# Substitutions in a minibinder against an ArsR family regulator

The target was a bacterial DNA-binding transcriptional regulator of the ArsR family. Its site was helical, combining residues near the N-terminus with a long, later stretch of hydrophobic and acidic side chains.

Target sequence: MTDPLSAAAEPNRRRLLQLLASGPQSVTELAGQFPVTRSAISQHLLVLAEAGLVAAEKSGRQRFYRVVPDGLRRLQAEIDRFWTAELDLLVADADELHRAGAHPPPGDPDSHDPDSHDPHSQE

Starting 67-residue minibinder: SPRAMNKMMLKSLLGQLKHVKEANKEEIVSAVEKLSPKDQMKLIMKLAKKMADIYDEINRILNKMLQ

Structure prediction before any mutation:
């Protein structure tokens, strides 16, 4: 199954999700809202469907797409994991900056800068 | 106070991450509080840039659709 986050990251596919948030729409209705071919919009919708974010239903001669709630929940879970990992990296960055300020590495130009307020440089 | 302003900014950015656990948010707040005001701002701006550049639009869509 195509990764939901990767499928939703492309700008036209994001816009398609925005439009479908208001309710199901036909491929014709969706394509009329973009400056690209109907075929290009159909390919974007296929990618979203392969990721489980939208589903197609035929009604007579028309194909309608709607958002899939379980797919949106999976996309949210991917975003939650992304931000959890990013915040963990920021914590690690903060810890490193804190350690560097308390115990400057030997030979670091900033730790020997005469304008630095290193407690051991002028005592 | 620069420290009070930086803490407020950080909490405001973290508040936009509605689906991240509060424990994870509190962990970053605690780690950043130990830093100089200059280093606090450096990490706050790094977070703000990532929020603006990478997933901002997707988060807005999800928040609307999953309400």

All structures and changes in binding described here were computed, not measured. Each mutant was made from, and compared with, the parent sequence, meaning the best design up to that point.

## A31W

Ala31, in the binder's second helix, only grazed the target's Val91, Ala94 and Asp95. Predicted binding of the A31W mutant was severely impaired, and the substitution was dropped. The complex could not be modelled reliably, so the new contacts were unknown. Tryptophan was probably too large for the gap between the helices.

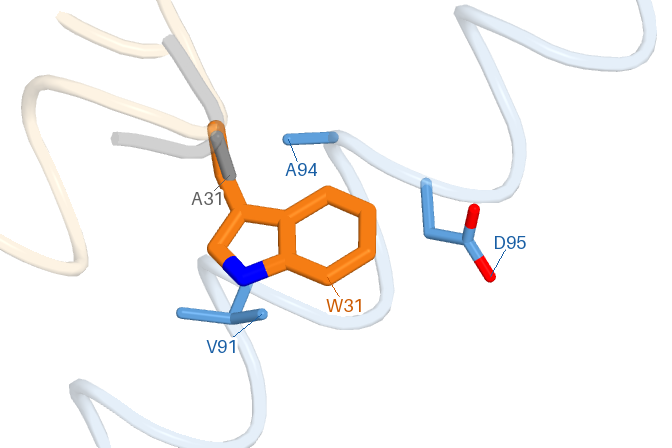
A31W beside target Val91, Ala94 and Asp95, with the old side chain gray, the new one orange and target residues blue. Only one of the repeated predictions is pictured each time, with dashes for its possible hydrogen bonds; the text counts only contacts that most of the models share.

## Y55M and I61D

In the binder's fourth helix, Tyr55 lay against target Leu5 and Phe82, and Ile61 against target Arg14 and Gln18. In this mutant, predicted recognition of the target roughly equalled that of the parent sequence, which was kept. Met55 added target Ile79 to the old partners, while Asp61 formed a salt bridge with Arg14 and a hydrogen bond to Gln18. Binder Glu57 lost its own bond to Gln18, perhaps offsetting these gains.

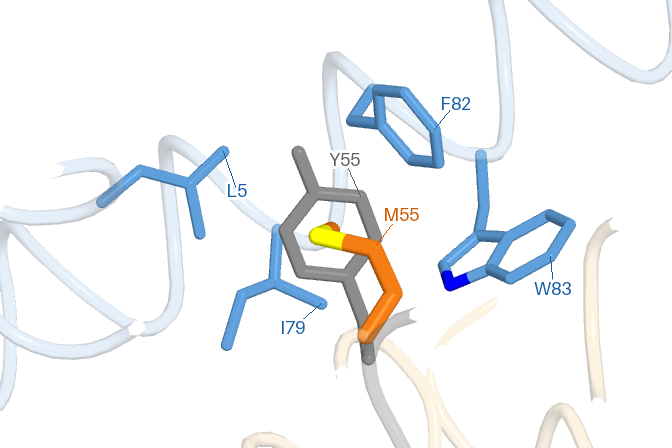
Y55M with target Leu5, Ile79, Phe82 and Trp83.

## Y55F and E57D

Binder Tyr55 touched target Leu5 and Phe82, and nearby binder Glu57 hydrogen-bonded to target Gln18. Binding was expected to be on par with that of the parent sequence, so neither substitution was retained. Phe55 additionally reached target Trp83, and Asp57 traded the hydrogen bond for a salt bridge with target Arg14. The tyrosine hydroxyl appeared dispensable.

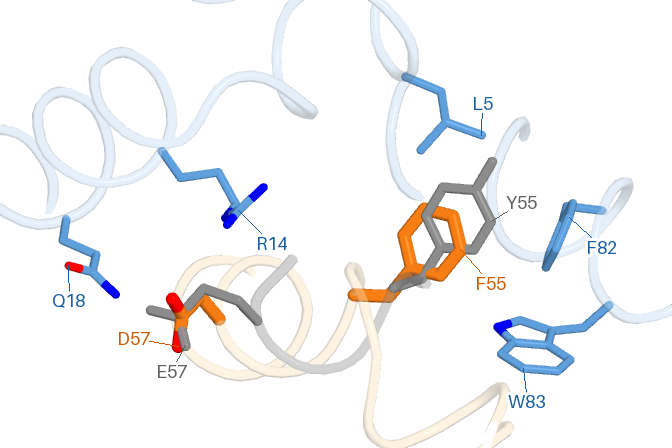
Y55F and E57D with target Leu5, Arg14, Gln18, Phe82 and Trp83.

## I28V and I54P

Ile28, in the binder's second helix, rested on target Leu90 and Val91, while Ile54, at the start of the fourth, had no lasting contact. Predicted binding improved, and this mutant became the parent sequence. Val28 exchanged Leu90 for target Leu87, and Pro54 met target Arg14. Proline often suits a helix's first turn and may have steadied this one, although neither substitution was tested alone.

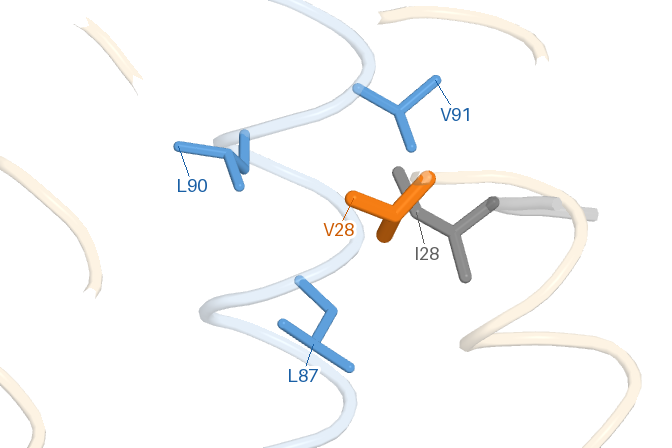
I28V with target Leu87, Leu90 and Val91.

## N24V

Asn24, in the binder's second helix, brushed target Thr84 and Asp88. In the N24V mutant, modelled recognition about matched that of the parent sequence, and asparagine stayed. Valine settled against target Thr84 and Leu87, but this extra nonpolar contact apparently added little.

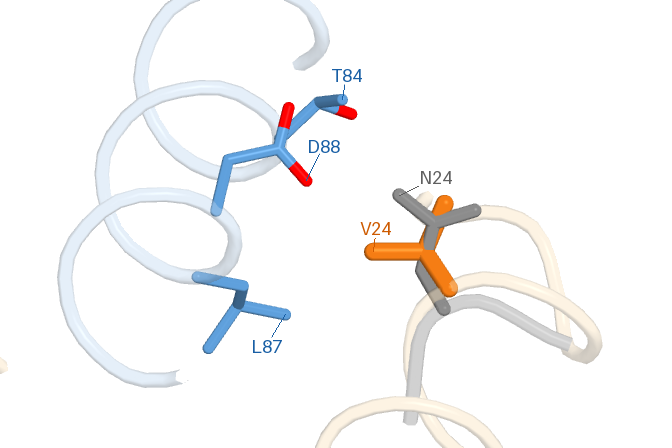
N24V with target Thr84, Leu87 and Asp88.

## H19R and V28Y

His19, in a binder loop, touched target Gln76, and binder Val28 sat against target Leu87 and Val91. This mutant was expected to bind more weakly than the parent sequence and was set aside. Arg19 gained a salt bridge with target Asp80, and Tyr28 lay on target Leu90 and Val91, but binder Leu17, Ala31 and Leu43 each lost a hydrophobic contact. The bulky ring may have disturbed the surrounding fit, though its effect could not be separated from the arginine's.

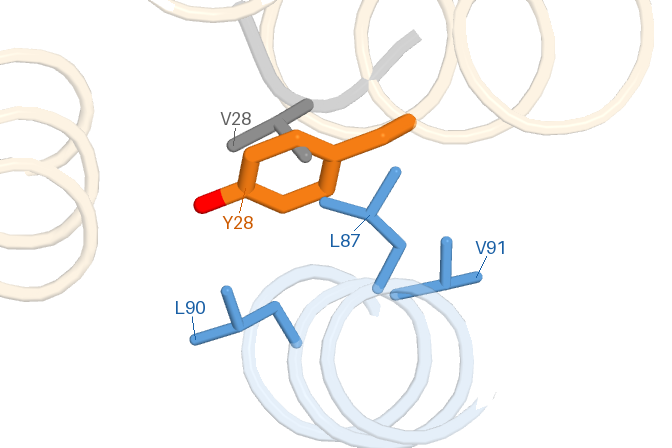
V28Y with target Leu87, Leu90 and Val91.

## D53G and D56G

Asp53, in the loop before the binder's fourth helix, had no regular target partner, and Asp56, within that helix, skimmed target Trp83. Predicted binding was greatly improved, and both substitutions entered the parent sequence.

Neither glycine made new contacts. Binder Tyr55, however, gained packing against target Ile79 and Trp83 and a backbone hydrogen bond to Trp83, while binder Asn59 lost a hydrogen bond to target Gln76. Glycine's backbone freedom may have let the junction sit closer, and removing negative charge may have helped near an acidic surface. Each substitution's share remained unknown.

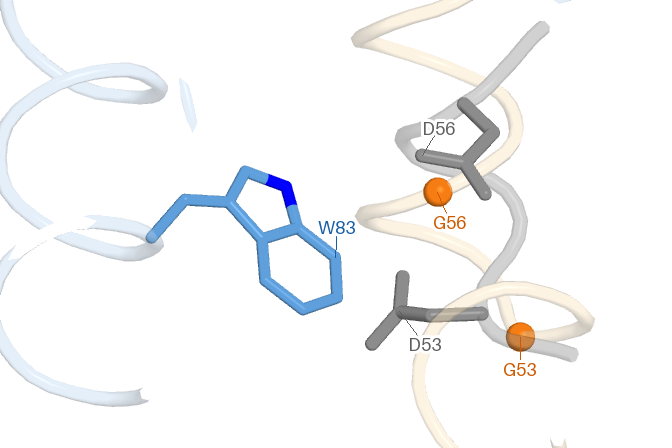
D53G and D56G with target Trp83.

## P54K

Binder Pro54 now made only glancing contact with target Ala9 and Arg14. In the P54K mutant, computed recognition was level with that of the parent sequence, so proline remained. Lysine leaned on Ala9, and the result suggested that proline's rigidity was not essential with the glycines present.

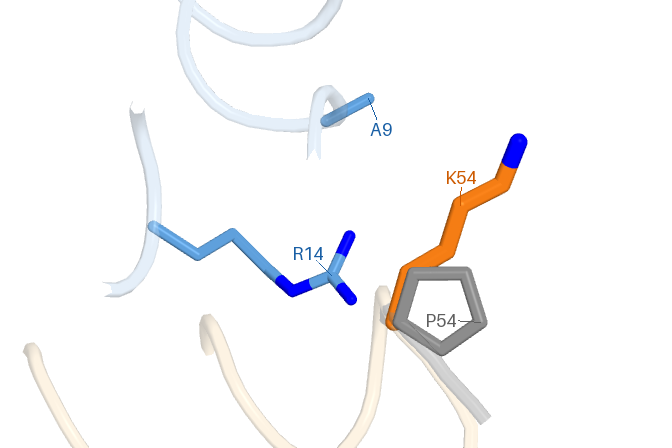
P54K with target Ala9 and Arg14.

## M51Y and I58Y

Met51, in the binder's third helix, touched target Trp83, and Ile58, in the fourth, nestled among target Ala8, Arg14, Leu75 and Ile79. Binding was expected to be far weaker than that of the parent sequence, and the pair was discarded. Tyr51 still met Trp83. Tyr58 hydrogen-bonded to the backbone of target Leu5 and Ala9 but lost Leu75. A large polar ring probably fitted this mostly aliphatic patch poorly, although Tyr51 could also have contributed.

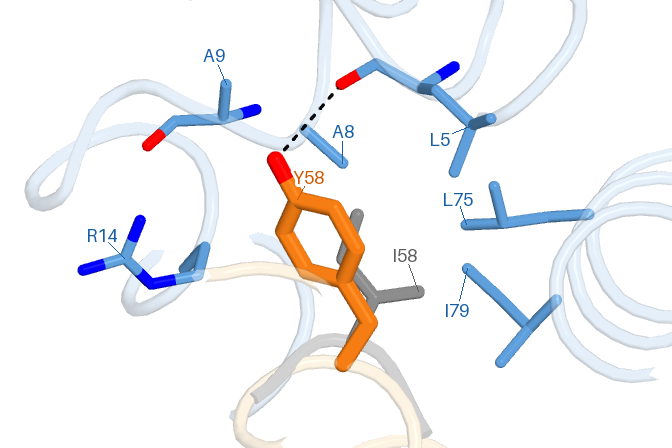
I58Y with target Leu5, Ala8, Ala9, Arg14, Leu75 and Ile79.

## H19N

The binder's loop residue His19 lay against target Gln76 and Asp80. Predicted binding of the H19N mutant was essentially unchanged, and histidine was kept. Asparagine touched only Asp80, implying that the contact with Gln76 mattered little.

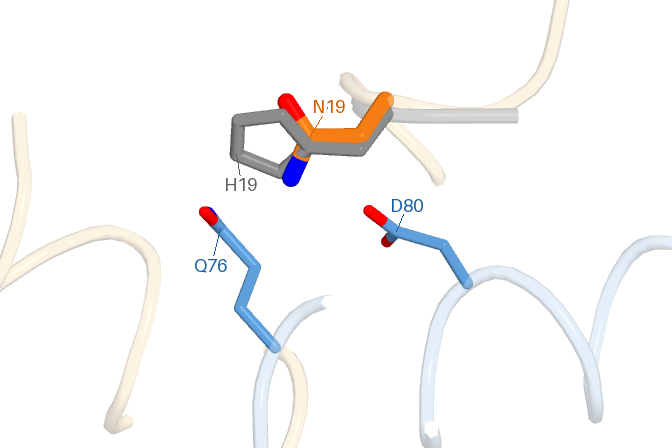
H19N with target Gln76 and Asp80.

## L14V

Leu14, in the binder's first helix, rested on target Leu87. In the L14V mutant, predicted recognition was comparable to that of the parent sequence, which stayed in place. The shorter valine scarcely reached Leu87, but binder Leu47 picked up that contact and may have compensated.

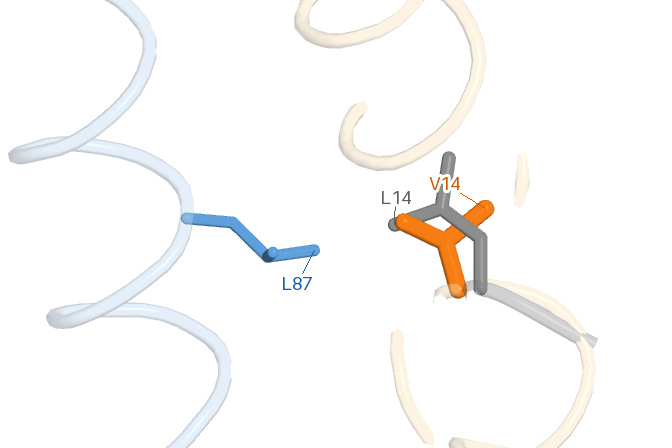
L14V with target Leu87.

## D39F and L43K

In the binder's third helix, Asp39 touched target Leu97, and Leu43 spanned target Leu90, Asp93, Ala94 and Leu97. Expected binding was similar to that of the parent sequence, and neither substitution was carried forward. Phe39 stayed on Leu97, while Lys43 gave up leucine's packing for a salt bridge with Asp93. The charge pair and the new aromatic surface may together have balanced that loss.

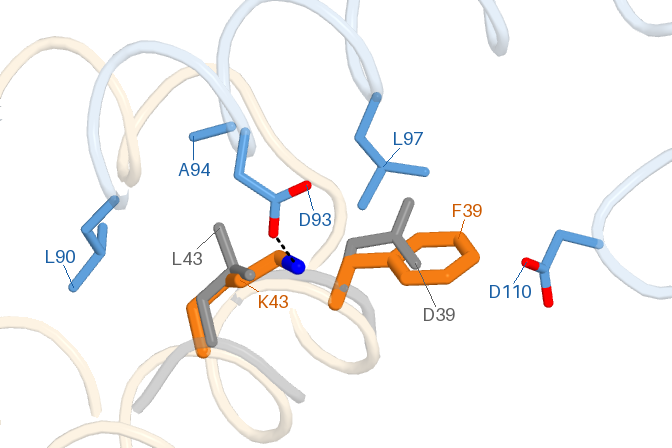
D39F and L43K with target Leu90, Asp93, Ala94, Leu97 and Asp110.

## E27G and I58Y

Glu27, in the binder's second helix, touched target Val91 and sat near the like charge of target Asp88. Binder Ile58 contacted target Ala8, Arg14, Leu75 and Ile79. Predicted binding was impaired, and the mutant was dropped. Gly27 hardly reached Val91, and Tyr58 again lost Leu75 while bonding to the backbone of target Leu5. Two setbacks sharing I58Y pointed to the tyrosine without isolating it, since glycine could also have loosened the second helix.

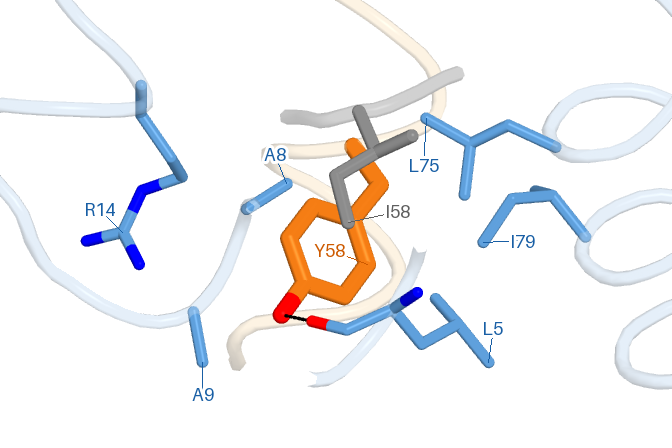
I58Y with target Leu5, Ala8, Ala9, Arg14, Leu75 and Ile79.

## I61M

Ile61, in the binder's fourth helix, lay against target Arg14 and Gln18. In the I61M mutant, predicted recognition improved over that of the parent sequence, and the substitution was carried forward. Methionine kept both partners and reached target Leu17. Binder Met65 gained Gln18, although binder Glu57 lost a salt bridge with Arg14. The longer, unbranched side chain probably reached hydrophobic surface that isoleucine could not.

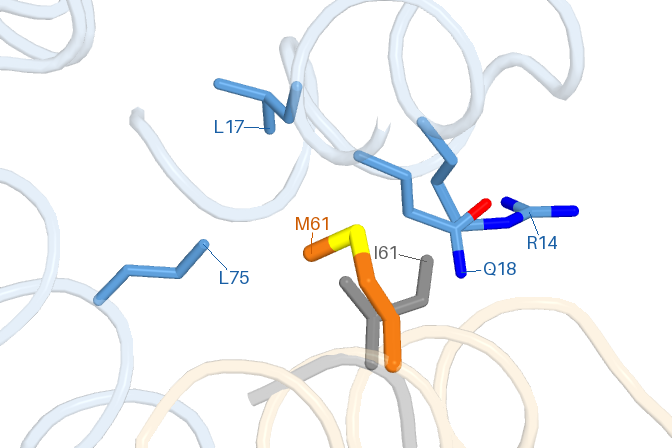
I61M with target Arg14, Leu17, Gln18 and Leu75.

## L66R

Leu66, near the binder's C-terminus, touched target Leu72 and Gln76. The L66R mutant was expected to bind about as well as the parent sequence and was not adopted. Arginine found no stable partner, suggesting that packing at this end contributed little.

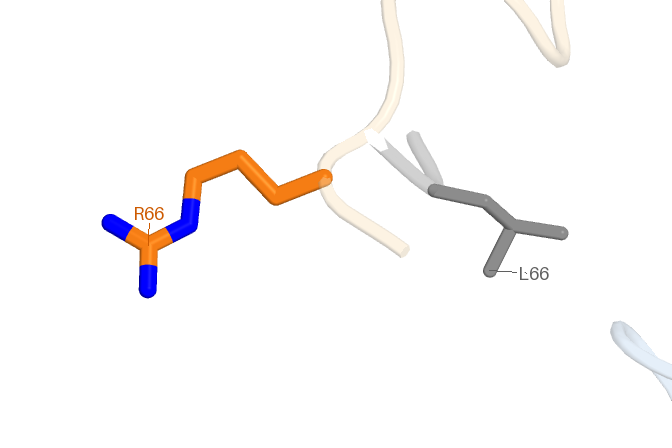
L66R, with the old binder overlaid on the new pose and no target residue near enough to draw.

## L14G

Binder Leu14 provided the first helix's contact with target Leu87. Modelled binding of the L14G mutant was about the same, and leucine was retained. Glycine lost the contact, and binder Leu47 again took up Leu87, which may explain why both truncations were tolerated.

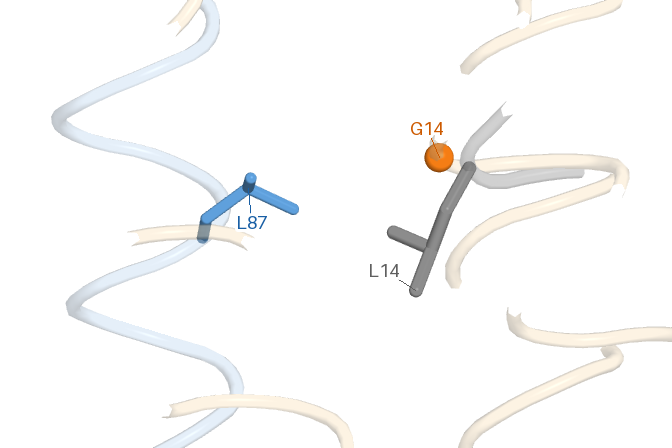
L14G with target Leu87.

## V20L and A31V

Val20, in a binder loop, touched target Trp83, and binder Ala31 rested on target Val91. Predicted recognition was close to that of the parent sequence, which was kept. Leu20 added target Asp80 and Leu87, and Val31 added target Ala94. Binder Val28 and Leu47 lost their respective contacts with target Val91 and Leu90, so packing seemed to have been redistributed with no net benefit.

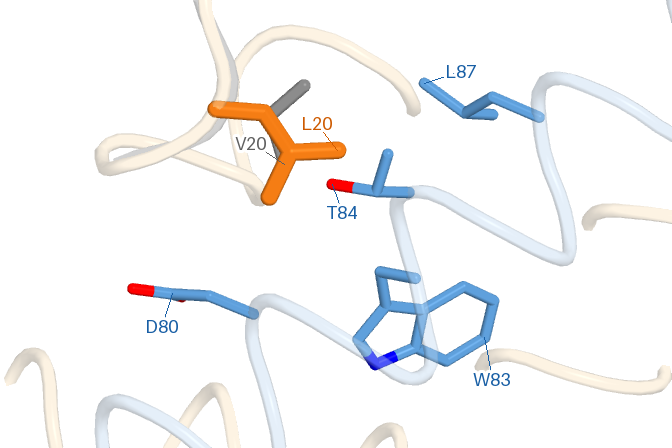
V20L with target Asp80, Trp83, Thr84 and Leu87.

## E27Q and K46I

Binder Glu27 lay on target Val91 near Asp88, and Lys46, in the binder's third helix, formed a salt bridge with target Asp93. Binding was expected to be on par with that of the parent sequence, and neither substitution was kept. Gln27 held Val91 without the charge repulsion, while Ile46 made no persistent contact. The two effects may have cancelled, or both may have been small.

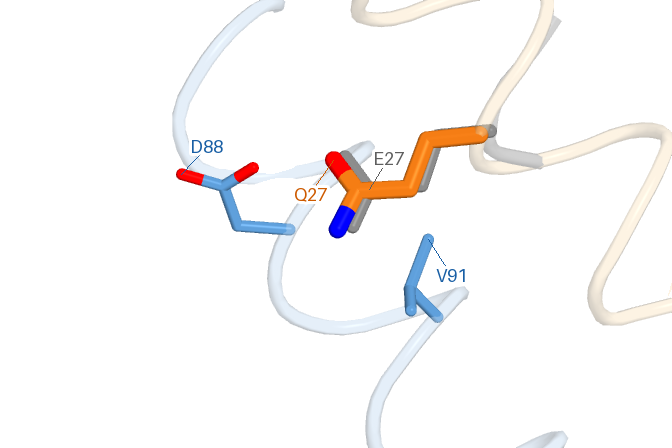
E27Q with target Asp88 and Val91.

## I28V, D53G, I54P, D56G and I61M combined

The best design overall carried these five substitutions. Its interface was modelled with confidence, and its predicted binding was far better than that of the starting design.

Final sequence: SPRAMNKMMLKSLLGQLKHVKEANKEEVVSAVEKLSPKDQMKLIMKLAKKMAGPYGEINRMLNKMLQ

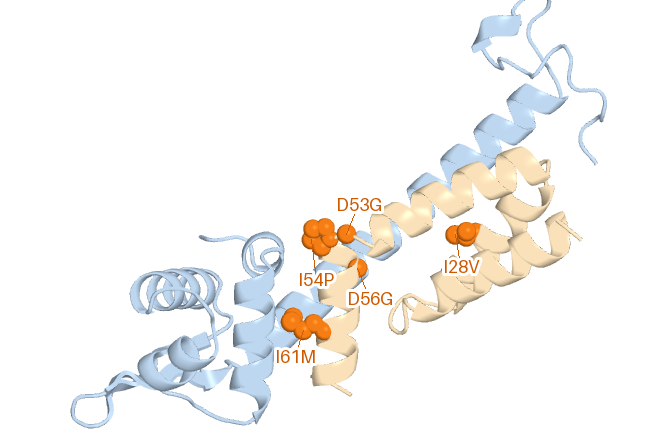
The final complex, with the target pale blue, the binder pale orange and side chains that differ from the start as orange spheres.

## What the predictions favored

The modelled interface was largely hydrophobic. Binder Tyr55, Ile58, Met61, Leu62 and Met65 covered the target surface around Leu5, Ala8, Leu17, Leu75, Ile79 and Phe82. Binder Leu17, Val20, Lys50, Met51 and Tyr55 surrounded target Trp83, while binder Val28, Ala31, Leu35, Leu43 and Leu47 followed the target helix from Leu87 to His98.

On the binder, the predictions favored methionine at 61, isoleucine at 58, a large hydrophobic side chain at 55 with glycines at 53 and 56, and compact nonpolar residues at 28 and 31. Positions 14, 19, 24, 54 and 66 were more forgiving. The predictions argued against tryptophan at 31 and, less directly, against tyrosine at 58, 28 or 51, each tested only alongside another substitution. No mutant whose new side chain formed a salt bridge improved predicted binding, so this target appeared to reward close nonpolar fit more than added charge pairs.